Interviewer: How does a nanobody grip a helical surface crowded with arginines, each with a charged tip and a long, greasy stem? That is the problem on RecX, a regulatory protein from Gammaproteobacteria.

The target is: MQRRPTRPLEPAEAKERALRLLARREHGQRELRQKLTARGASTELAEATVAQLAERDYQSDARYAERLAAHRAQQGYGPNWIRAELAQAGVTRDEAARVLDAVEIDRDWTERARELLARKGLAHPADAATRLKAGRTLVQRGFTGEQARAAQRSPEPG

The starting nanobody, numbered sequentially like the target, is: EVQLVESGGGLVQPGGSLRLSCAASGYTFSNQAMGWYRQAPGKGREFVAAITSVGLTDYADSVKGRFTISRDNSKNTVYLQMNSLRAEDTAVYYCAAESFSGDDPEYWGQGTQVTVSS

Co-folded model of the target and the binder:
């Protein structure tokens, strides 16, 4: 449980706090600023602190986006989900597009969708109800309708 | 199907050393921060150490200077080197994969017992 400080954070305290947060995991710059202001940093101090750490590459929205997108794709999330999550974290549209392209180059979205169906036991539906469940599962995971339909067809010859 | 499996625990004398390992299967953690936590009998689980995908580390004050966390992404493994062990380090140690957006770990290992006694 966090307590509000009784006095504003000094620049050195804000920097130390931000470094400890970054040492625990990657943060987007919006999240990091919010955590600093919650601890008593002014908006101006939080912005300056995060900018300083980003200049030193201790914080990086690009790295955050790359890691998050790769991880979500590995978990079976599609591009619509990942794009939305990145936007919510404050990642720019251009940066989100770049990381989604990189994920697709590594392994295309239809192949990833087929893999998710296999993991869930939905790759070879025995009836129409199960087939509908497979399609809904893919759309709910953020695959496009086209990707969902393609994933339920046999892989195309090489 | 994701599993984190700890090993390397055991009985050791005060002042001794142990190296814990945590290997992941069904999952690659090269893009994720990893951590170690511990739970002594009758107590809650507490943070011990964490390491990011780019090698930044953090430690609980009680272990700073004595414990070292590291990772080998090629082996999908994270380590905890524990030196100058004390009786109060006795606990079950858990490997954890940290969340990208929350404060609670996303995945936990089964735990490995570390016992420090004379």
């Amino acid at each position: 449980m966090q307590r509000r400080p009784t006095r504003p954070l000094e620049p050195a305290e804000a920097k130390e706090r931000a470094l400890r947060l970054l040492a625990r995991r990657e943060h987007g710059q919006r999240e990091l600023r919010q955590k600093l202001t919650a601890r008593g940093a002014s908006t101006e101090l939080a912005e300056a602190t995060v900018a300083q750490l980003a200049e030193r590459d201790y914080q990086s929205d690009a790295r955050y986006a790359e890691r998050l997108a790769a991880h979500r794709a590995q978990q079976g999330y599609g591009p619509n989900w990942i794009r939305a999550e990145l936007a919510q974290a404050g990642v720019t549209r251009d940066e989100a597009a770049r990381v989604l392209d990189a994920v697709e180059i590594d392994r295309d979205w239809t192949e990833r969708a087929r893999e998710l169906l296999a993991r869930k036991g939905l790759a070879h539906p025995a009836d129409a109800a199960t087939r509908l469940k497979a399609g809904r599962t893919l759309v709910q995971r953020g695959f496009t309708g086209e990707q969902a339909r393609a994933a339920q067809r046999s892989p195309e010859p090489g | 199907e994701v599993q984190l499996v700890e090993s390397g625990g055991g009985l050791v004398q005060p002042g001794g050393s142990l190296r814990l390992s945590c290997a992941a299967s069904g999952y690659t953690f090269s893009n994720q921060a990893m951590g170690w936590y511990r739970q002594a009998p009758g107590k809650g689980r507490e943070f011990v150490a964490a390491i990011t995908s780019v090698g930044l580390t953090d430690y609980a004050d009680s272990v700073k200077g004595r414990f070292t966390i590291s990772r080998d992404n090629s082996k999908n493994t994270v380590y905890l080197q524990m030196n100058s062990l004390r009786a109060e380090d006795t606990a079950v140690y858990y490997c954890a994969a940290e969340s990208f957006s929350g404060d609670d770990p996303e995945y936990w290992g089964q735990g490995t017992q570390v016992t420090v006694s004379s």

Designer: The structures and outcomes here are all model predictions, untested by experiment. Initially the binder's CDR2 lies near target A23, its framework meets R24, and its CDR3 reaches R25 and H71. Each candidate is compared with the incumbent, the best design so far.

Interviewer: Is N31->E, in CDR1, expected to increase affinity?

Designer: No, a decrease is expected. N31 rests against target R67, and glutamate makes that a salt bridge, while binder L56 loses target L22. Pairing charges may not repay the cost of stripping away their water.

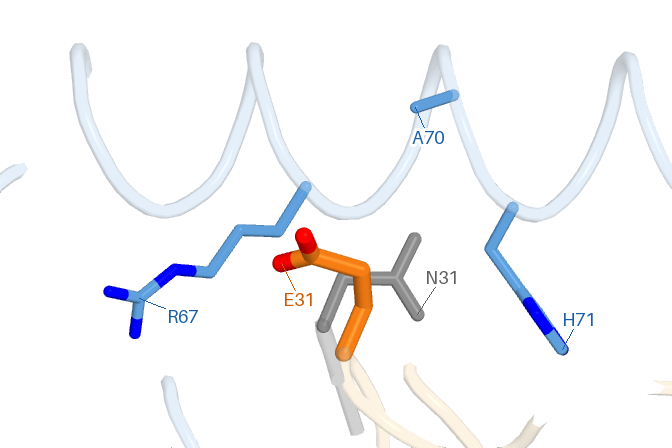
N31->E near target R67, A70 and H71, with old side chains gray, new ones orange and target residues blue. In every panel, a dashed line is a polar contact in that particular model; the text counts only contacts that most of the models share.

Interviewer: How does E106->D, in CDR3, change affinity?

Designer: It probably lowers it. E106 hydrogen-bonds to target H71 and Q75. Aspartate is a carbon shorter and may not reach, though its placement is uncertain.

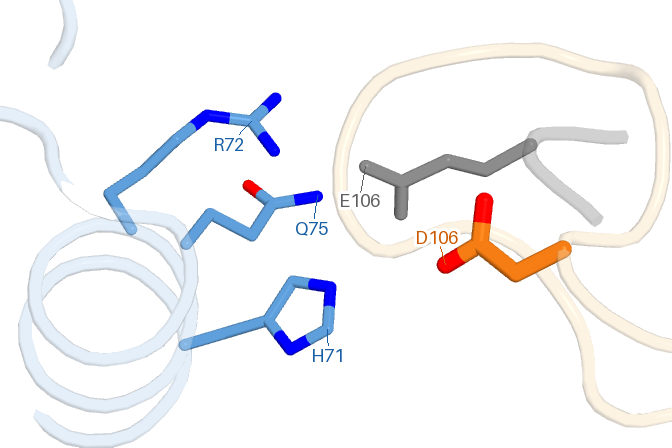
E106->D with target H71, R72 and Q75.

Interviewer: Do S53->R and L56->V in CDR2, with E98->L in CDR3, weaken the interaction?

Designer: No, it is predicted to tighten, making this the incumbent. Position 53 trades a hydrogen bond to target R67 for a glancing contact with R63. V56 keeps target L22, A23 and Y58 and adds L19. L98 lies against target R24, which glutamate only grazed, perhaps favoring the arginine's stem. The binder also shifts: its Y37 and A50 lose R24, its D58 gains a salt bridge there, and its F100 reaches target Y64. This comparison cannot apportion the credit.

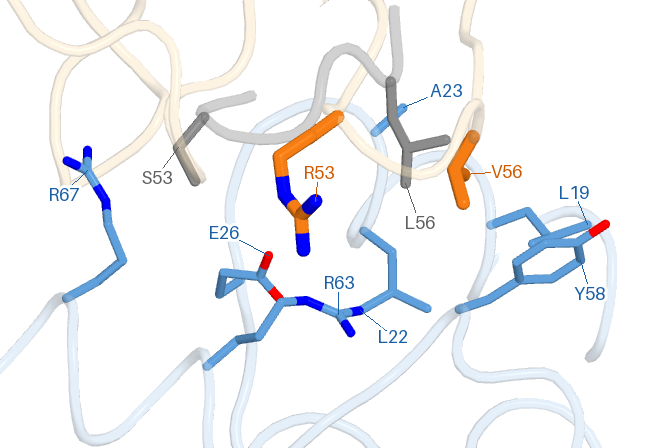
L56->V and S53->R with target L19, L22, A23, Y58, R63 and R67.

Interviewer: Is S101->N, in CDR3, worth pursuing?

Designer: Not for binding, which is predicted to stay about the same. Both residues hydrogen-bond to target R25 through their backbone, which needs no particular side chain. Serine stays.

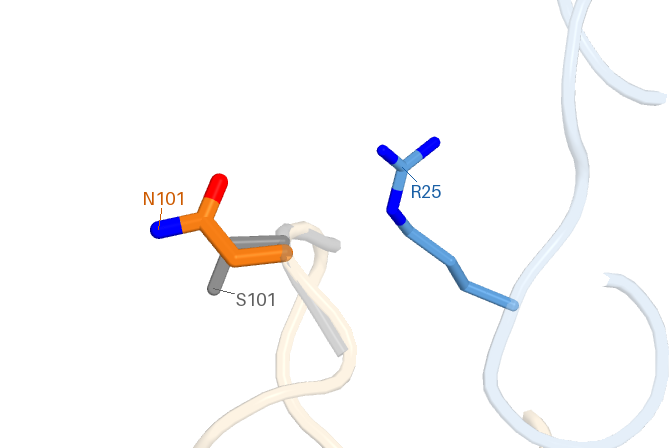
S101->N beside target R25.

Interviewer: Are N31->Q, L98->N and S99->R together expected to increase affinity?

Designer: No, a large decrease is expected. In the incumbent, N31 touches target R63 and R67 and hydrogen-bonds to E66, L98 covers R24, and S99 skims R24, R25 and R67. None of the replacements can be placed reliably. Losing leucine's greasy surface or adding positive charge among arginines could hurt, but the causes are inseparable.

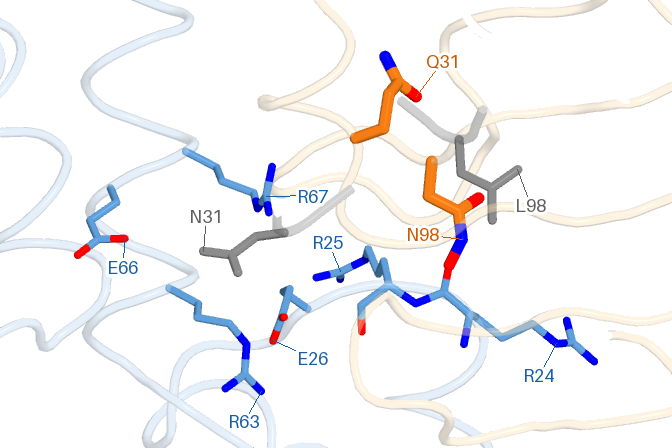
L98->N and N31->Q with target R24, R25, R63, E66 and R67.

Interviewer: What does S101->T do to affinity?

Designer: It probably lowers it. The backbone bond to target R25 disappears, leaving faint contact with R25 and H71, and binder V56 loses target L22. Since asparagine is tolerated, I suspect threonine's branching next to the backbone.

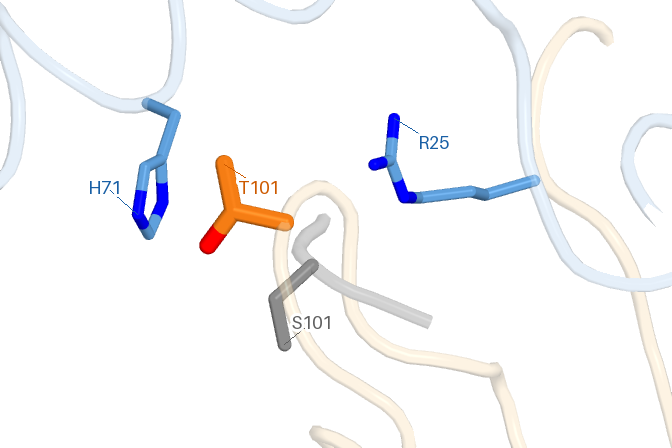
S101->T with target R25 and H71.

Interviewer: Does Q32->Y, in CDR1, weaken the interaction?

Designer: No, the model has it tightening, and Y32 joins the incumbent. Glutamine sits against target R67, whereas tyrosine only brushes it. Aromatic rings can pair well with arginine, but these contacts don't explain the gain.

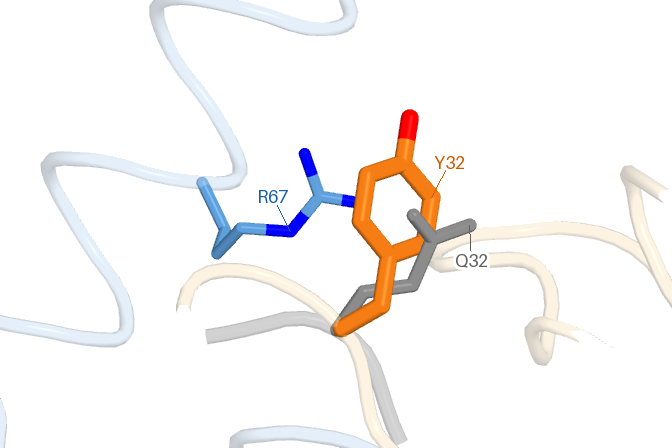
Q32->Y beside target R67.

Interviewer: Is the binder's D58->Y, in CDR2, worth pursuing?

Designer: No, it is predicted to bind far worse. D58 forms salt bridges with target R20 and R24. Tyrosine has no well-defined position, but it removes the charge and adds bulk, so this spot seems to want a compact acid.

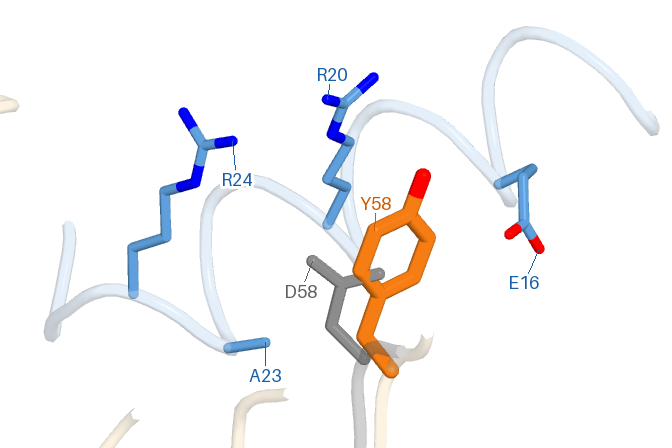
Binder D58->Y with target E16, R20, A23 and R24.

Interviewer: Should we expect R53->D to increase affinity?

Designer: No, expect a large decrease. R53 lies against target R63 despite their like charges. Aspartate instead forms a salt bridge with R67, and binder S101 gains a hydrogen bond to target R72. That looks attractive, yet the long arginine's contact with R63 may be worth more.

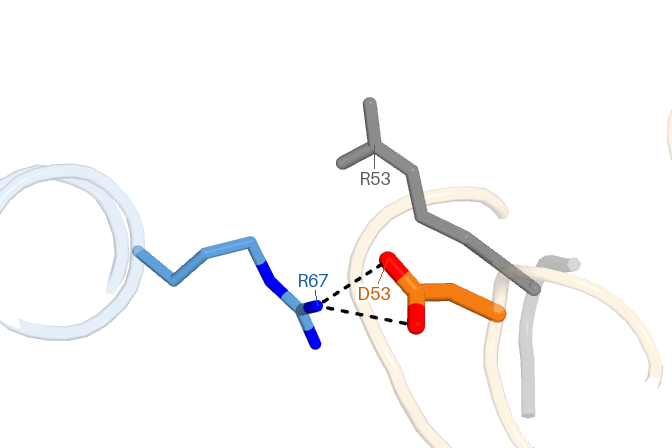
R53->D near target R67, with the old binder laid onto the new pose.

Interviewer: How does S101->T change affinity now that Y32 is present?

Designer: It probably lowers it sharply. In this incumbent, S101 touches and hydrogen-bonds to target H71. Threonine loses that and only skims R25, L68 and R72. Again, branching may keep the loop from seating.

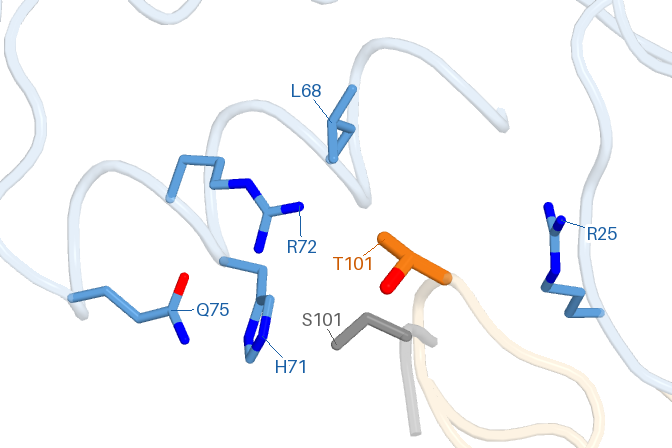
S101->T with target R25, L68, H71, R72 and Q75.

Interviewer: Does the reversal V56->L weaken the interaction?

Designer: Yes, in the prediction it does. Leucine keeps target L19, L22 and A23 but loses Y58, and binder D58 loses its close fit against R20, although S101 regains its backbone bond to R25. This isolates one of the earlier combined mutations and suggests that the smaller valine fits this hydrophobic patch better.

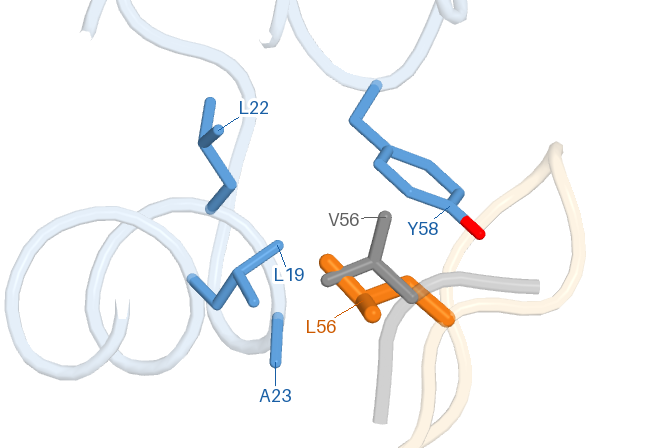
V56->L with target L19, L22, A23 and Y58.

Interviewer: Is F100->Y, in CDR3, a variant to pursue?

Designer: No, its predicted binding is far worse. F100 nestles among target Y64, R67, L68 and H71, with its backbone bonded to R25. Tyrosine loses Y64 and that bond, and the binder moves. The pocket apparently cannot accommodate the added hydroxyl.

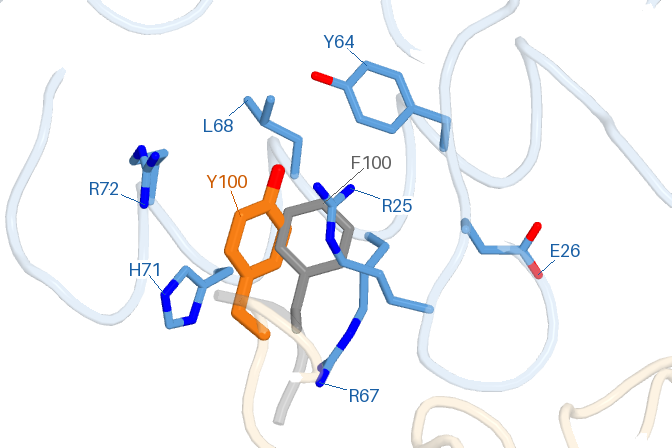
F100->Y with target R25, Y64, R67, L68 and H71.

Interviewer: Are T52->N, R53->S and E106->D together expected to increase affinity?

Designer: No, essentially no change is expected, so the incumbent stays. N52 keeps threonine's contact with target A23 and adds a hydrogen bond to L22's backbone. S53 exchanges target R63 for hydrogen bonds to E26 and R67. E106 has no stable partner by now, and aspartate just grazes target H71. Meanwhile, binder V54 loses R63 and F100 loses its bond to R25. Gains and losses may cancel.

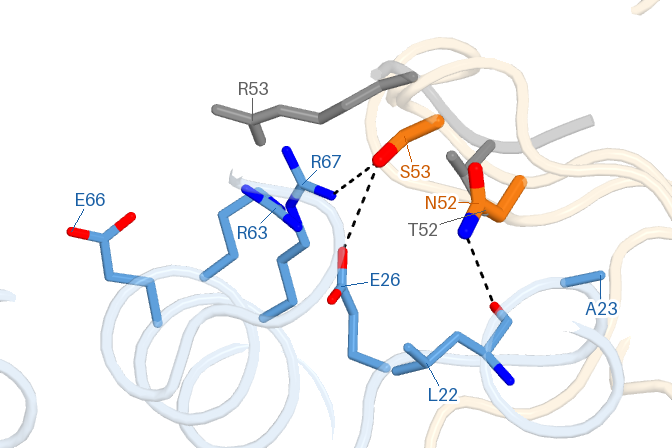
R53->S and T52->N with target L22, A23, E26, R63 and R67.

Interviewer: How does R53->S alone change affinity?

Designer: It probably lowers it. Serine hydrogen-bonds to target R67 but gives up R63, and binder F100 loses target Y64. As with aspartate, a short residue bonded to R67 seems a poor substitute for arginine. The previous candidate's other mutations may have compensated.

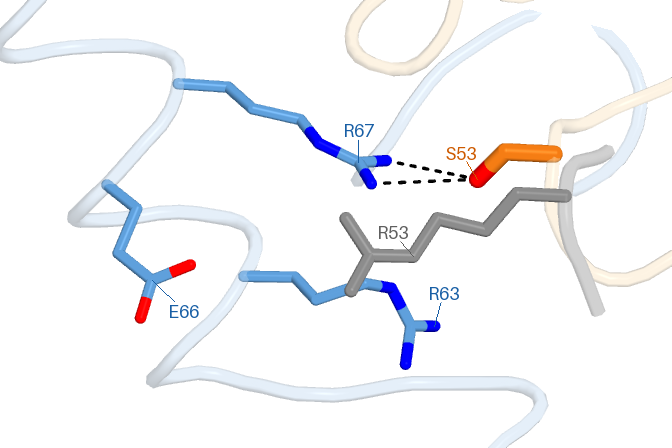
R53->S with target R63, E66 and R67.

Interviewer: Does T52->S, in CDR2, weaken the interaction?

Designer: No, it is predicted to tighten, so S52 is kept. Both residues touch target A23. The backbone bond to target R25 passes from binder F100 to S101, and V56 loses target L22. Removing a methyl may let the loop settle, but the contacts offer no clear reason.

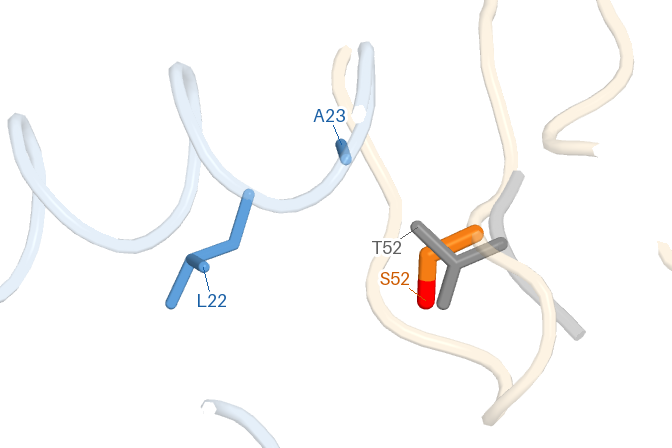
T52->S with target L22 and A23.

Interviewer: Which design comes out best overall?

Designer: That last candidate, carrying Q32->Y, T52->S, S53->R, L56->V and E98->L. It is predicted to bind far better than the starting nanobody, with a confidently modelled interface.

Its sequence is: EVQLVESGGGLVQPGGSLRLSCAASGYTFSNYAMGWYRQAPGKGREFVAAISRVGVTDYADSVKGRFTISRDNSKNTVYLQMNSLRAEDTAVYYCAALSFSGDDPEYWGQGTQVTVSS

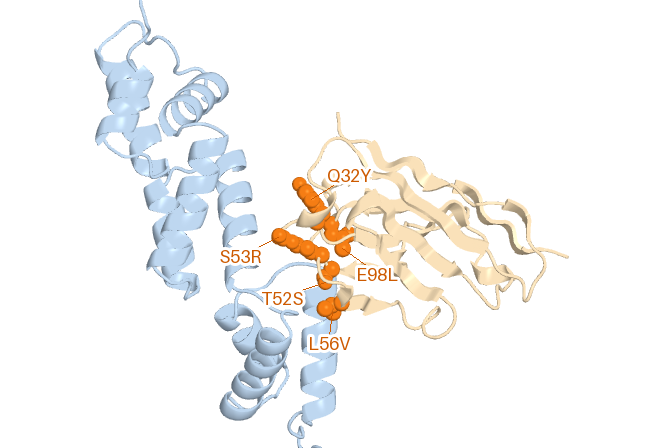
The final complex, with the target pale blue, the binder pale orange and the side chains that differ from the start as orange spheres.

Interviewer: So what does this target want from a binder?

Designer: The predictions favor phenylalanine at binder position 100, among target Y64, R67, L68 and H71, and compact valine at 56, against L19, A23 and Y58. They favor aspartate at 58, touching target R20 and forming a salt bridge with R24. Binder F47 and L98 also cover R24, although leucine's contribution is never isolated.

Position 53 prefers arginine, which lies along target R63 and, in the final model, forms a salt bridge with E66. Tyrosine suits 32 beside R67, serine suits 52 beside A23, and serine or asparagine suits 101 near R25.

The predictions argue against tyrosine at 58 or 100, threonine at 101, leucine at 56, and acids at 31 or 53. On this arginine-rich surface, a new salt bridge alone is no promise of better binding.